The target was the type II toxin-antitoxin system HicB family antitoxin from a Chloroflexota bacterium.

Target sequence: MNPQHYSMLIQWDDEDNIYIVSIPELKLKTHGKTYDEAVKNALEVIELWLEVATSDGRPIPPPQKYVA

Starting nanobody, numbered sequentially along the chain: QVQLVESGGGLVQAGGSLRLSCAVSGRTSLIFPHGWFRQAPGKEREFVATIIGAIDYALYADSVKGRFTISRDTAKNMVFLQMNSLKIEDTALYYCAVSKNGGYIDLSEVSRYDYWGQGTQVTVSS

The two are predicted to dock like this:
Amino acid sequence: MNPQHYSMLIQWDDEDNIYIVSIPELKLKTHGKTYDEAVKNALEVIELWLEVATSDGRPIPPPQKYVA
Amino acid sequence: QVQLVESGGGLVQAGGSLRLSCAVSGRTSLIFPHGWFRQAPGKEREFVATIIGAIDYALYADSVKGRFTISRDTAKNMVFLQMNSLKIEDTALYYCAVSKNGGYIDLSEVSRYDYWGQGTQVTVSS
């Protein structure tokens, strides 16, 4: 599973002054102080999630595909 | 800003149990990794446990695995450390910490945590 194929929604959070990244296929959220950090952290959390899911035998949802 | 307040420390006999609590301010703080560290006199601060709420996963130091359980209550914005089968060597000042910066690598390292509480003393007697 390629972590870079999962969807990301990046939104600004005024309360903590950070970007929140939502990854809908996996129902994950993470964060970063910049767009670059937010994407880097999102890829890290996806990789960690996939490792844990594989070890625990959890089903792994596939990435959503772009539909024109 | 993140503020952390520990409670629940005290004196307990070996083999006993204690539950430490960490009150966390801020609603998005629950997406950050939260950890417990401890420091015995004359020693460096050492990793105990971290919860990665984003993926519902916990990491433990080998010395506490099977005896300690880290958890959280999202409604109360609290993180807990349930300590069972306590040993004399568990005696230390226990700190709650949050990693608000960076990612998810090396979360057992003290340098990964940006905000710290003042600590709560746990003393285990024979």

All structures, and all judgements of whether a mutation helped, hurt or left binding unchanged, were computed rather than measured.

Y104D, in the nanobody's CDR3, came out behind in the prediction. Y104 had hydrogen-bonded to target T30, packed against T30, N41 and V45, and made a backbone hydrogen bond to E44. The variant could not be placed reliably, perhaps because aspartate brought a negative charge near E44 and a partly nonpolar surface.

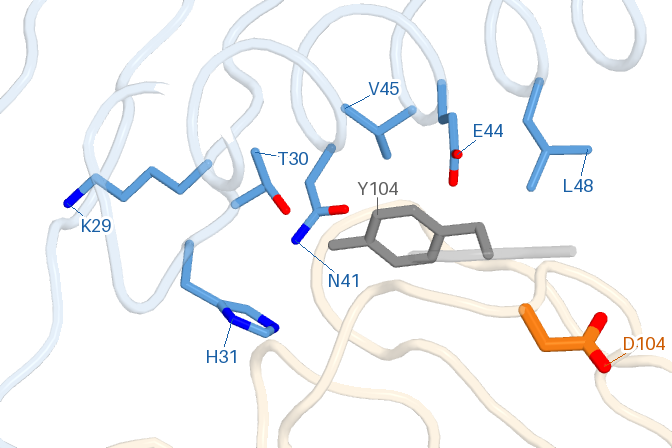
Y104D superposed on the parent pose near target T30, N41, E44 and V45, with the old side chain gray, the new one orange and target residues blue. Dashes in these pictures mark polar contacts in a single prediction; the text follows the consensus of the predictions, so the two can differ.

T28Y, in CDR1, ranked level with the parent and was not kept. The threonine had only grazed target D16, and tyrosine found no stable partner. Elsewhere, binder N101 lost its hydrogen bond to target K33 and binder I55 and D56 gained backbone hydrogen bonds, with no net effect.

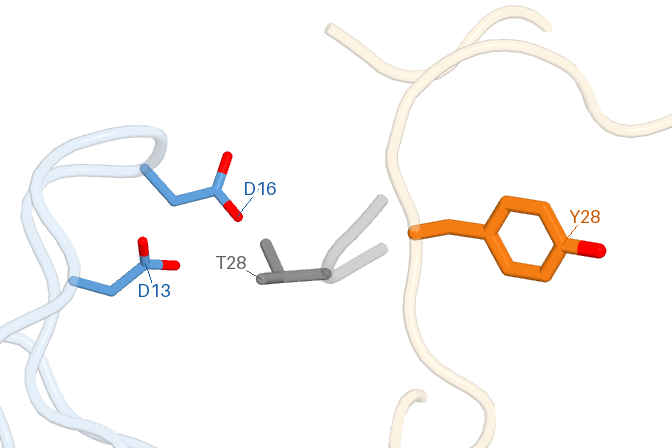
T28Y with target D13 and D16.

Y104I left predicted binding about the same, so the parent stayed. Isoleucine gave up the hydrogen bond to target T30 but kept the backbone bond to E44 and packed against E44 and L48. Binder Y57 also reached L48, and N101 exchanged target K33 for E37 and N41. These gains may have offset the loss of the ring.

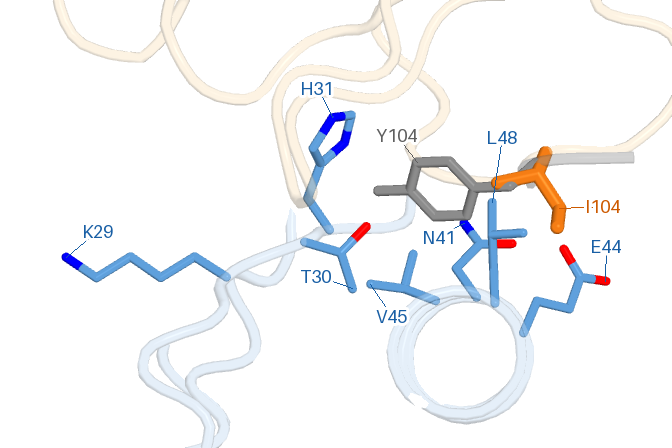
Y104I with target T30, N41, E44, V45 and L48.

Y104F was a poorer predicted binder. No convincing pose was found, although only the hydroxyl had been removed. This suggested that an aromatic ring here relied on the hydrogen bond to target T30.

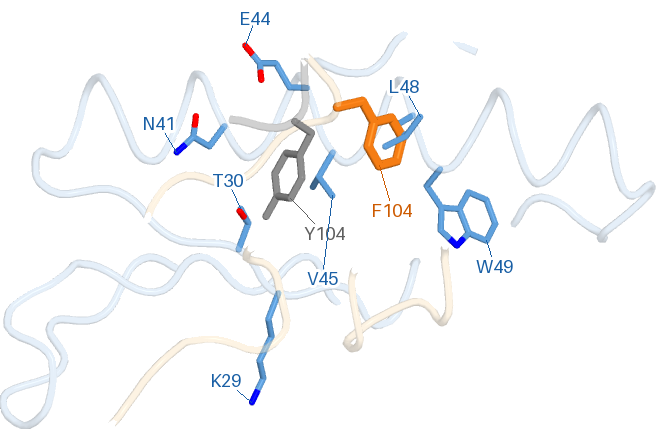
Y104F superposed on the parent pose near target T30, N41, E44 and V45.

Y104T/I105R ranked higher and became the parent. T104 retained the backbone bond to target E44 and packed against E44, V45 and L48. R105 lay against E44 as isoleucine had, adding a complementary charge, though also approaching the like-charged K40. Binder G102 gained backbone hydrogen bonds to target T30 and H31, and Y57 reached L48, while N101 released K33. The smaller residue at 104 may have let CDR3 settle against the target strand, but neither mutation was tested alone.

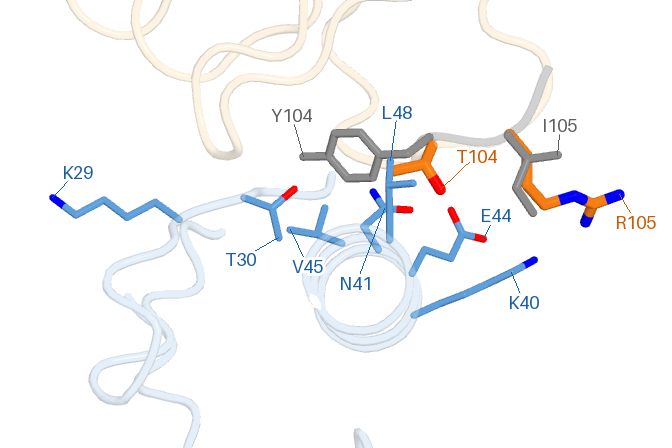
Y104T/I105R with target T30, K40, E44, V45 and L48.

G103I/T104R was predicted to weaken binding sharply. G103 had made a backbone hydrogen bond to target N41, and T104 had sat against the same helix. With both enlarged, the complex could not be modelled with confidence. Crowding was a plausible cause, though it could not be assigned to either mutation.

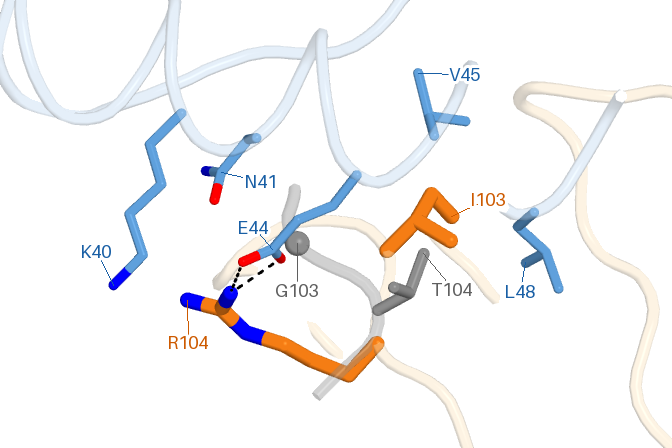
G103I/T104R with target K40, N41, E44, V45 and L48.

With T104F, the modelled interface deteriorated. Phenylalanine kept the backbone bond to target E44 and packed on T30 and V45, but no longer on E44 or L48. Binder N101 regained target K33, while the G102 backbone bonds and the contact of Y57 with L48 disappeared. The ring seemed to hold CDR3 off the strand.

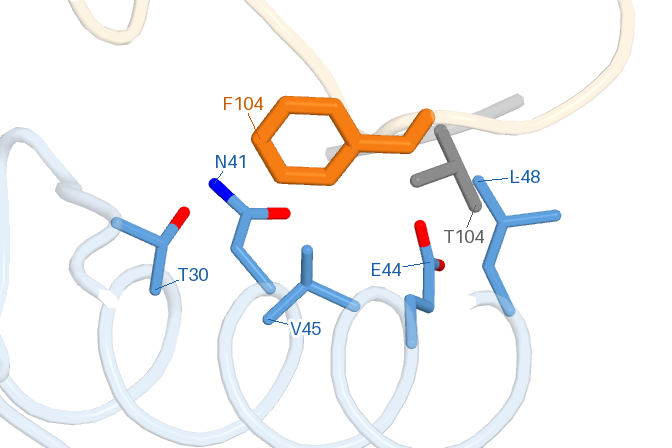
T104F with target T30, E44, V45 and L48.

I55L, in CDR2, came out far ahead in the prediction and was carried forward. Leucine preserved the packing against target L28, L48 and W49 and extended it to V45. Binder I31 also shifted from target H31 to V45. Since the two side chains are isomers, the gain probably reflected shape, with leucine's more distant branch fitting this hydrophobic patch better.

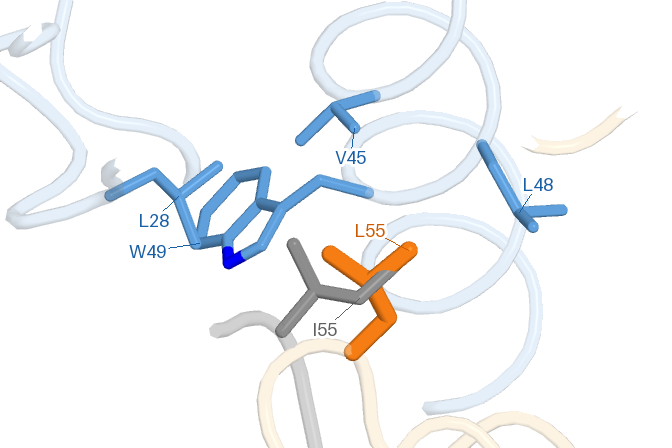
I55L with target L28, V45, L48 and W49.

Y57M/N101G ranked much lower. Methionine maintained the CDR2 tyrosine's contacts with target L48 and V52 and added W49. N101 had lightly touched target H31, E37 and N41, whereas glycine brushed only H31. The backbone bond to target T30 passed from binder G102 to G103, which lost N41, and binder I31 left V45. A loosened CDR3 might explain the decline, but the mutations were not separated.

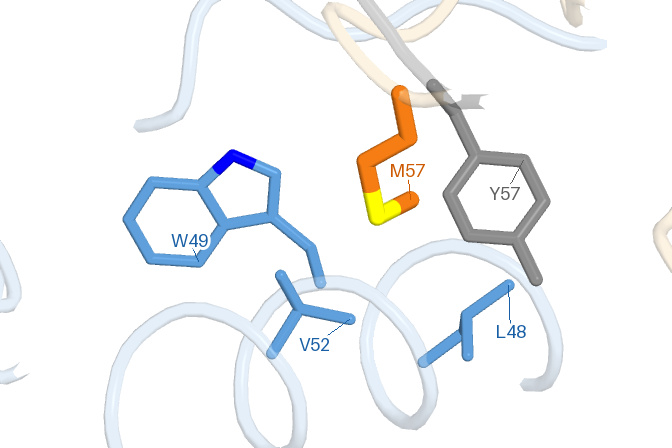
Y57M with target L48, W49 and V52, the parent superposed on the variant's pose.

G102I was a far poorer predicted binder. The glycine backbone had hydrogen-bonded to target T30 and H31, and the variant yielded no trustworthy pose. So close an approach to the strand probably left no room for a branched side chain.

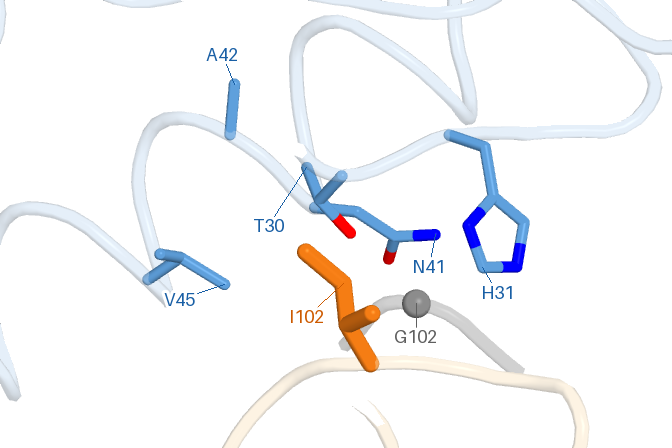
G102I superposed on the parent pose near target T30, H31, N41, A42 and V45.

The modelled interface improved with F32N, in CDR1, and this variant became the parent. Phenylalanine had packed against target H31, whereas asparagine hydrogen-bonded to it. A small polar partner apparently suited the histidine better, even though binder R27 stopped packing on target E15 and G103 lost its backbone bond to N41.

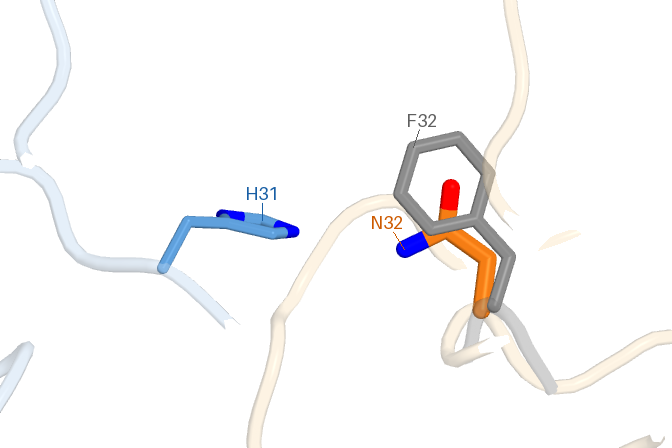
F32N with target H31.

L107K, in CDR3, fell far behind in the prediction. Neither residue had a lasting contact with the target. Binder I31 moved from target V45 to K29 and H31, and R27 regained E15. Direct contacts did not explain the loss, although the leucine may have supported the loop's conformation.

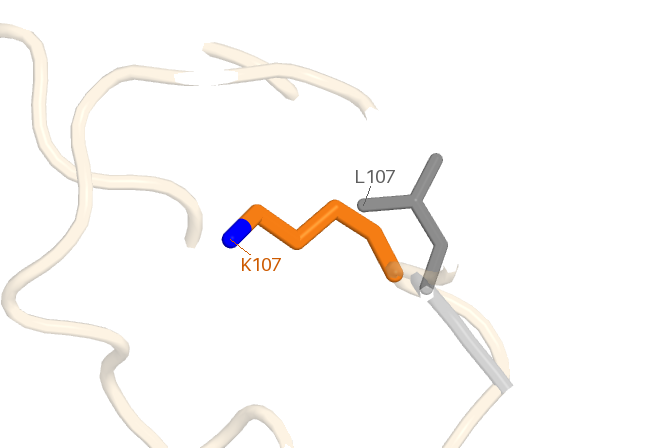
L107K, with no target residue near enough to be drawn.

G103A was predicted to weaken binding greatly. Like glycine, alanine only skimmed target N41 and E44, but neighbouring T104 lost its packing on E44 and V45. A new salt bridge from binder R27 to target D13 and a hydrogen bond from R105 to N41 did not compensate. Even a methyl group seemed to disturb this turn.

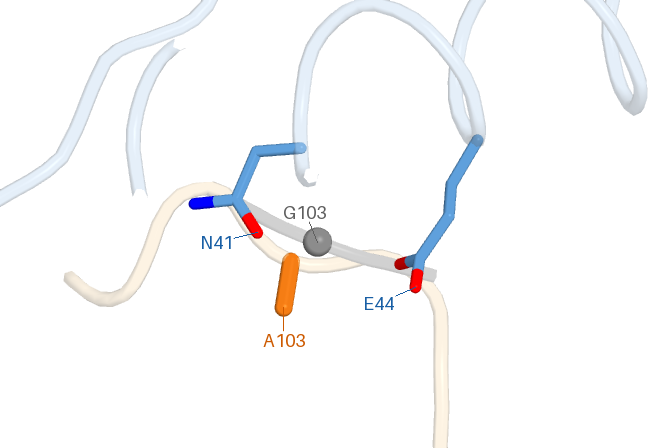
G103A with target N41 and E44.

G53V/L55I, both in CDR2, ranked lower. Position 53 made no persistent target contact with either residue, and isoleucine packed on target L28, L48 and W49 as leucine had. CDR1 rearranged: binder I31 lost target T30 and V45, and N32 lost its bond to H31, while binder L30 gained target D16 and I18. The result agreed with the earlier preference for leucine, but valine may have contributed.

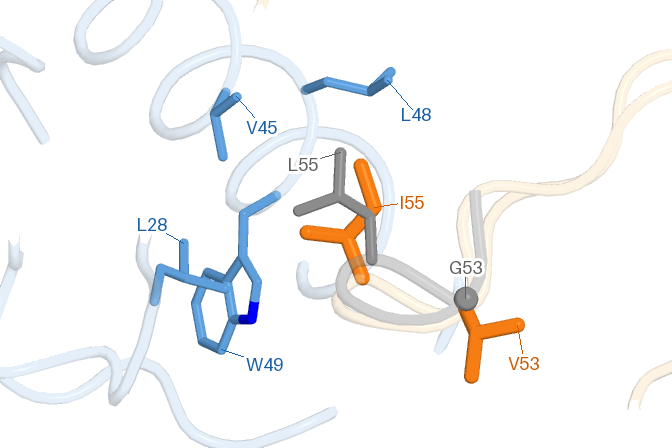
G53V/L55I with target L28, V45, L48 and W49.

K100Y, in CDR3, came out behind in the prediction. Both residues made the same backbone hydrogen bond to target H31, so the contacts offered no explanation. Removing a positive charge may have been unfavourable against this acidic target.

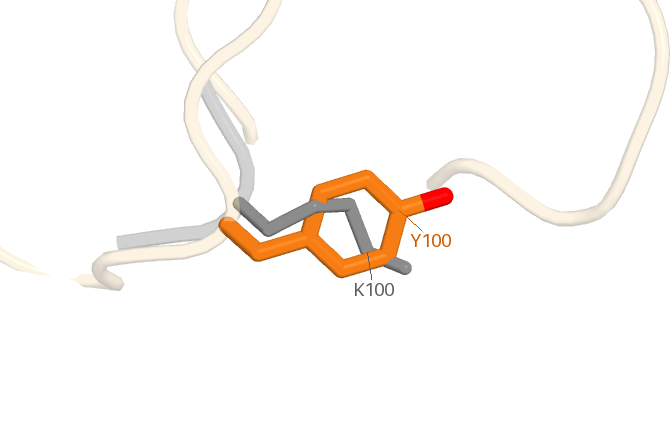
K100Y, with no target residue near enough to be drawn.

G102S/T104I ranked far below the parent. G102 had bonded through its backbone to target T30, and T104 had engaged E44, V45 and L48, but the variant had no dependable pose. Isoleucine at 104 had been tolerated in the starting design, making serine the likelier, though unproven, cause.

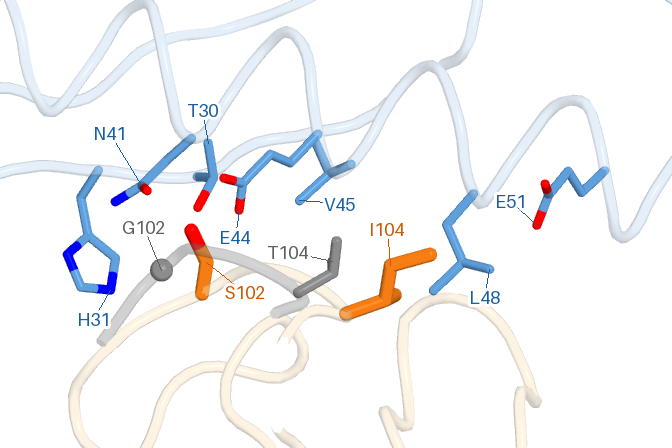
G102S/T104I superposed on the parent pose near target T30, H31, E44, V45 and L48.

G102K was a much poorer predicted binder. The backbone bond to target T30 could not be assessed because the nanobody was no longer placed reliably. As with the other substitutions here, a side chain probably could not fit between the target's strand and helix.

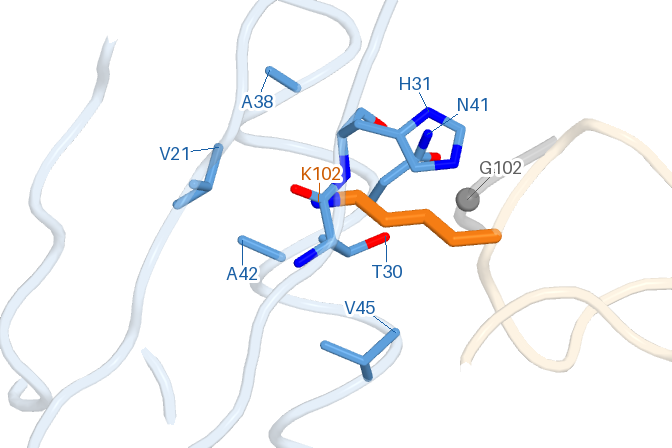
G102K superposed on the parent pose near target V21, T30, H31, A38, N41 and V45.

T104N was predicted to weaken binding severely. Threonine had packed against target E44, V45 and L48, and asparagine gave no credible pose. Though similar in size, it lacks the branched carbon and methyl group that presumably suited this partly nonpolar helix face.

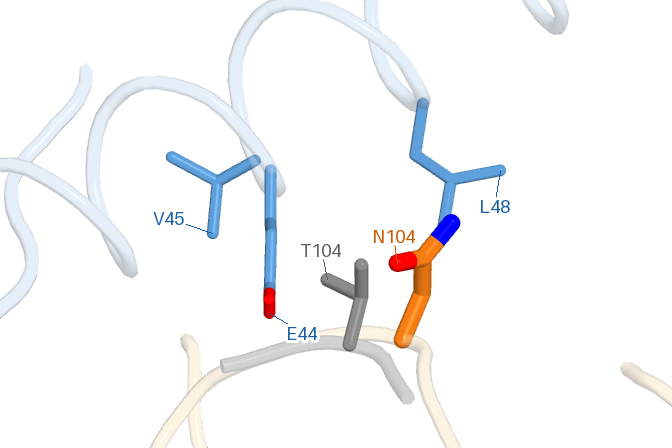
T104N superposed on the parent pose near target E44, V45 and L48.

The best design carried F32N/I55L/Y104T/I105R. It ranked far above the starting nanobody, and its interface was predicted with confidence.

Final sequence: QVQLVESGGGLVQAGGSLRLSCAVSGRTSLINPHGWFRQAPGKEREFVATIIGALDYALYADSVKGRFTISRDTAKNMVFLQMNSLKIEDTALYYCAVSKNGGTRDLSEVSRYDYWGQGTQVTVSS

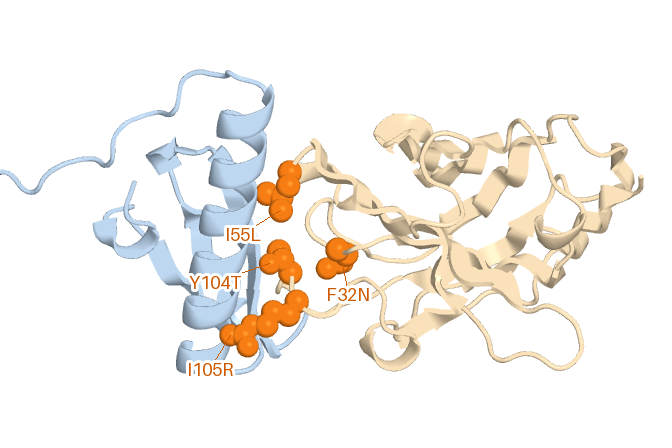
The final complex, with the target pale blue, the nanobody pale orange and the side chains that differ from the start as orange spheres.

The predictions favoured a binder that covered the target's hydrophobic patch and laid a compact CDR3 between its strand and helix. Leucine at binder position 55 suited target L28, L48 and W49, flanked by binder Y57 on target L48 and V52 and binder I31 on target T30 and V45. Glycines were preferred at binder 102 and 103, with the backbones of K100 and G102 bonding to target H31 and T30. Position 104 did best with a small, branched threonine against target E44, V45 and L48, in combination with R105, which formed a salt bridge to E44 in the final model. At the polar edge, binder N32 hydrogen-bonded to target H31, and R27 paired with the acidic E15 and D16.

The predictions disfavoured adding side chains at binder 102 or 103, placing aspartate, asparagine or phenylalanine at 104, and replacing K100 with tyrosine. They also argued against lysine at 107, even though that position made no steady contact with the target.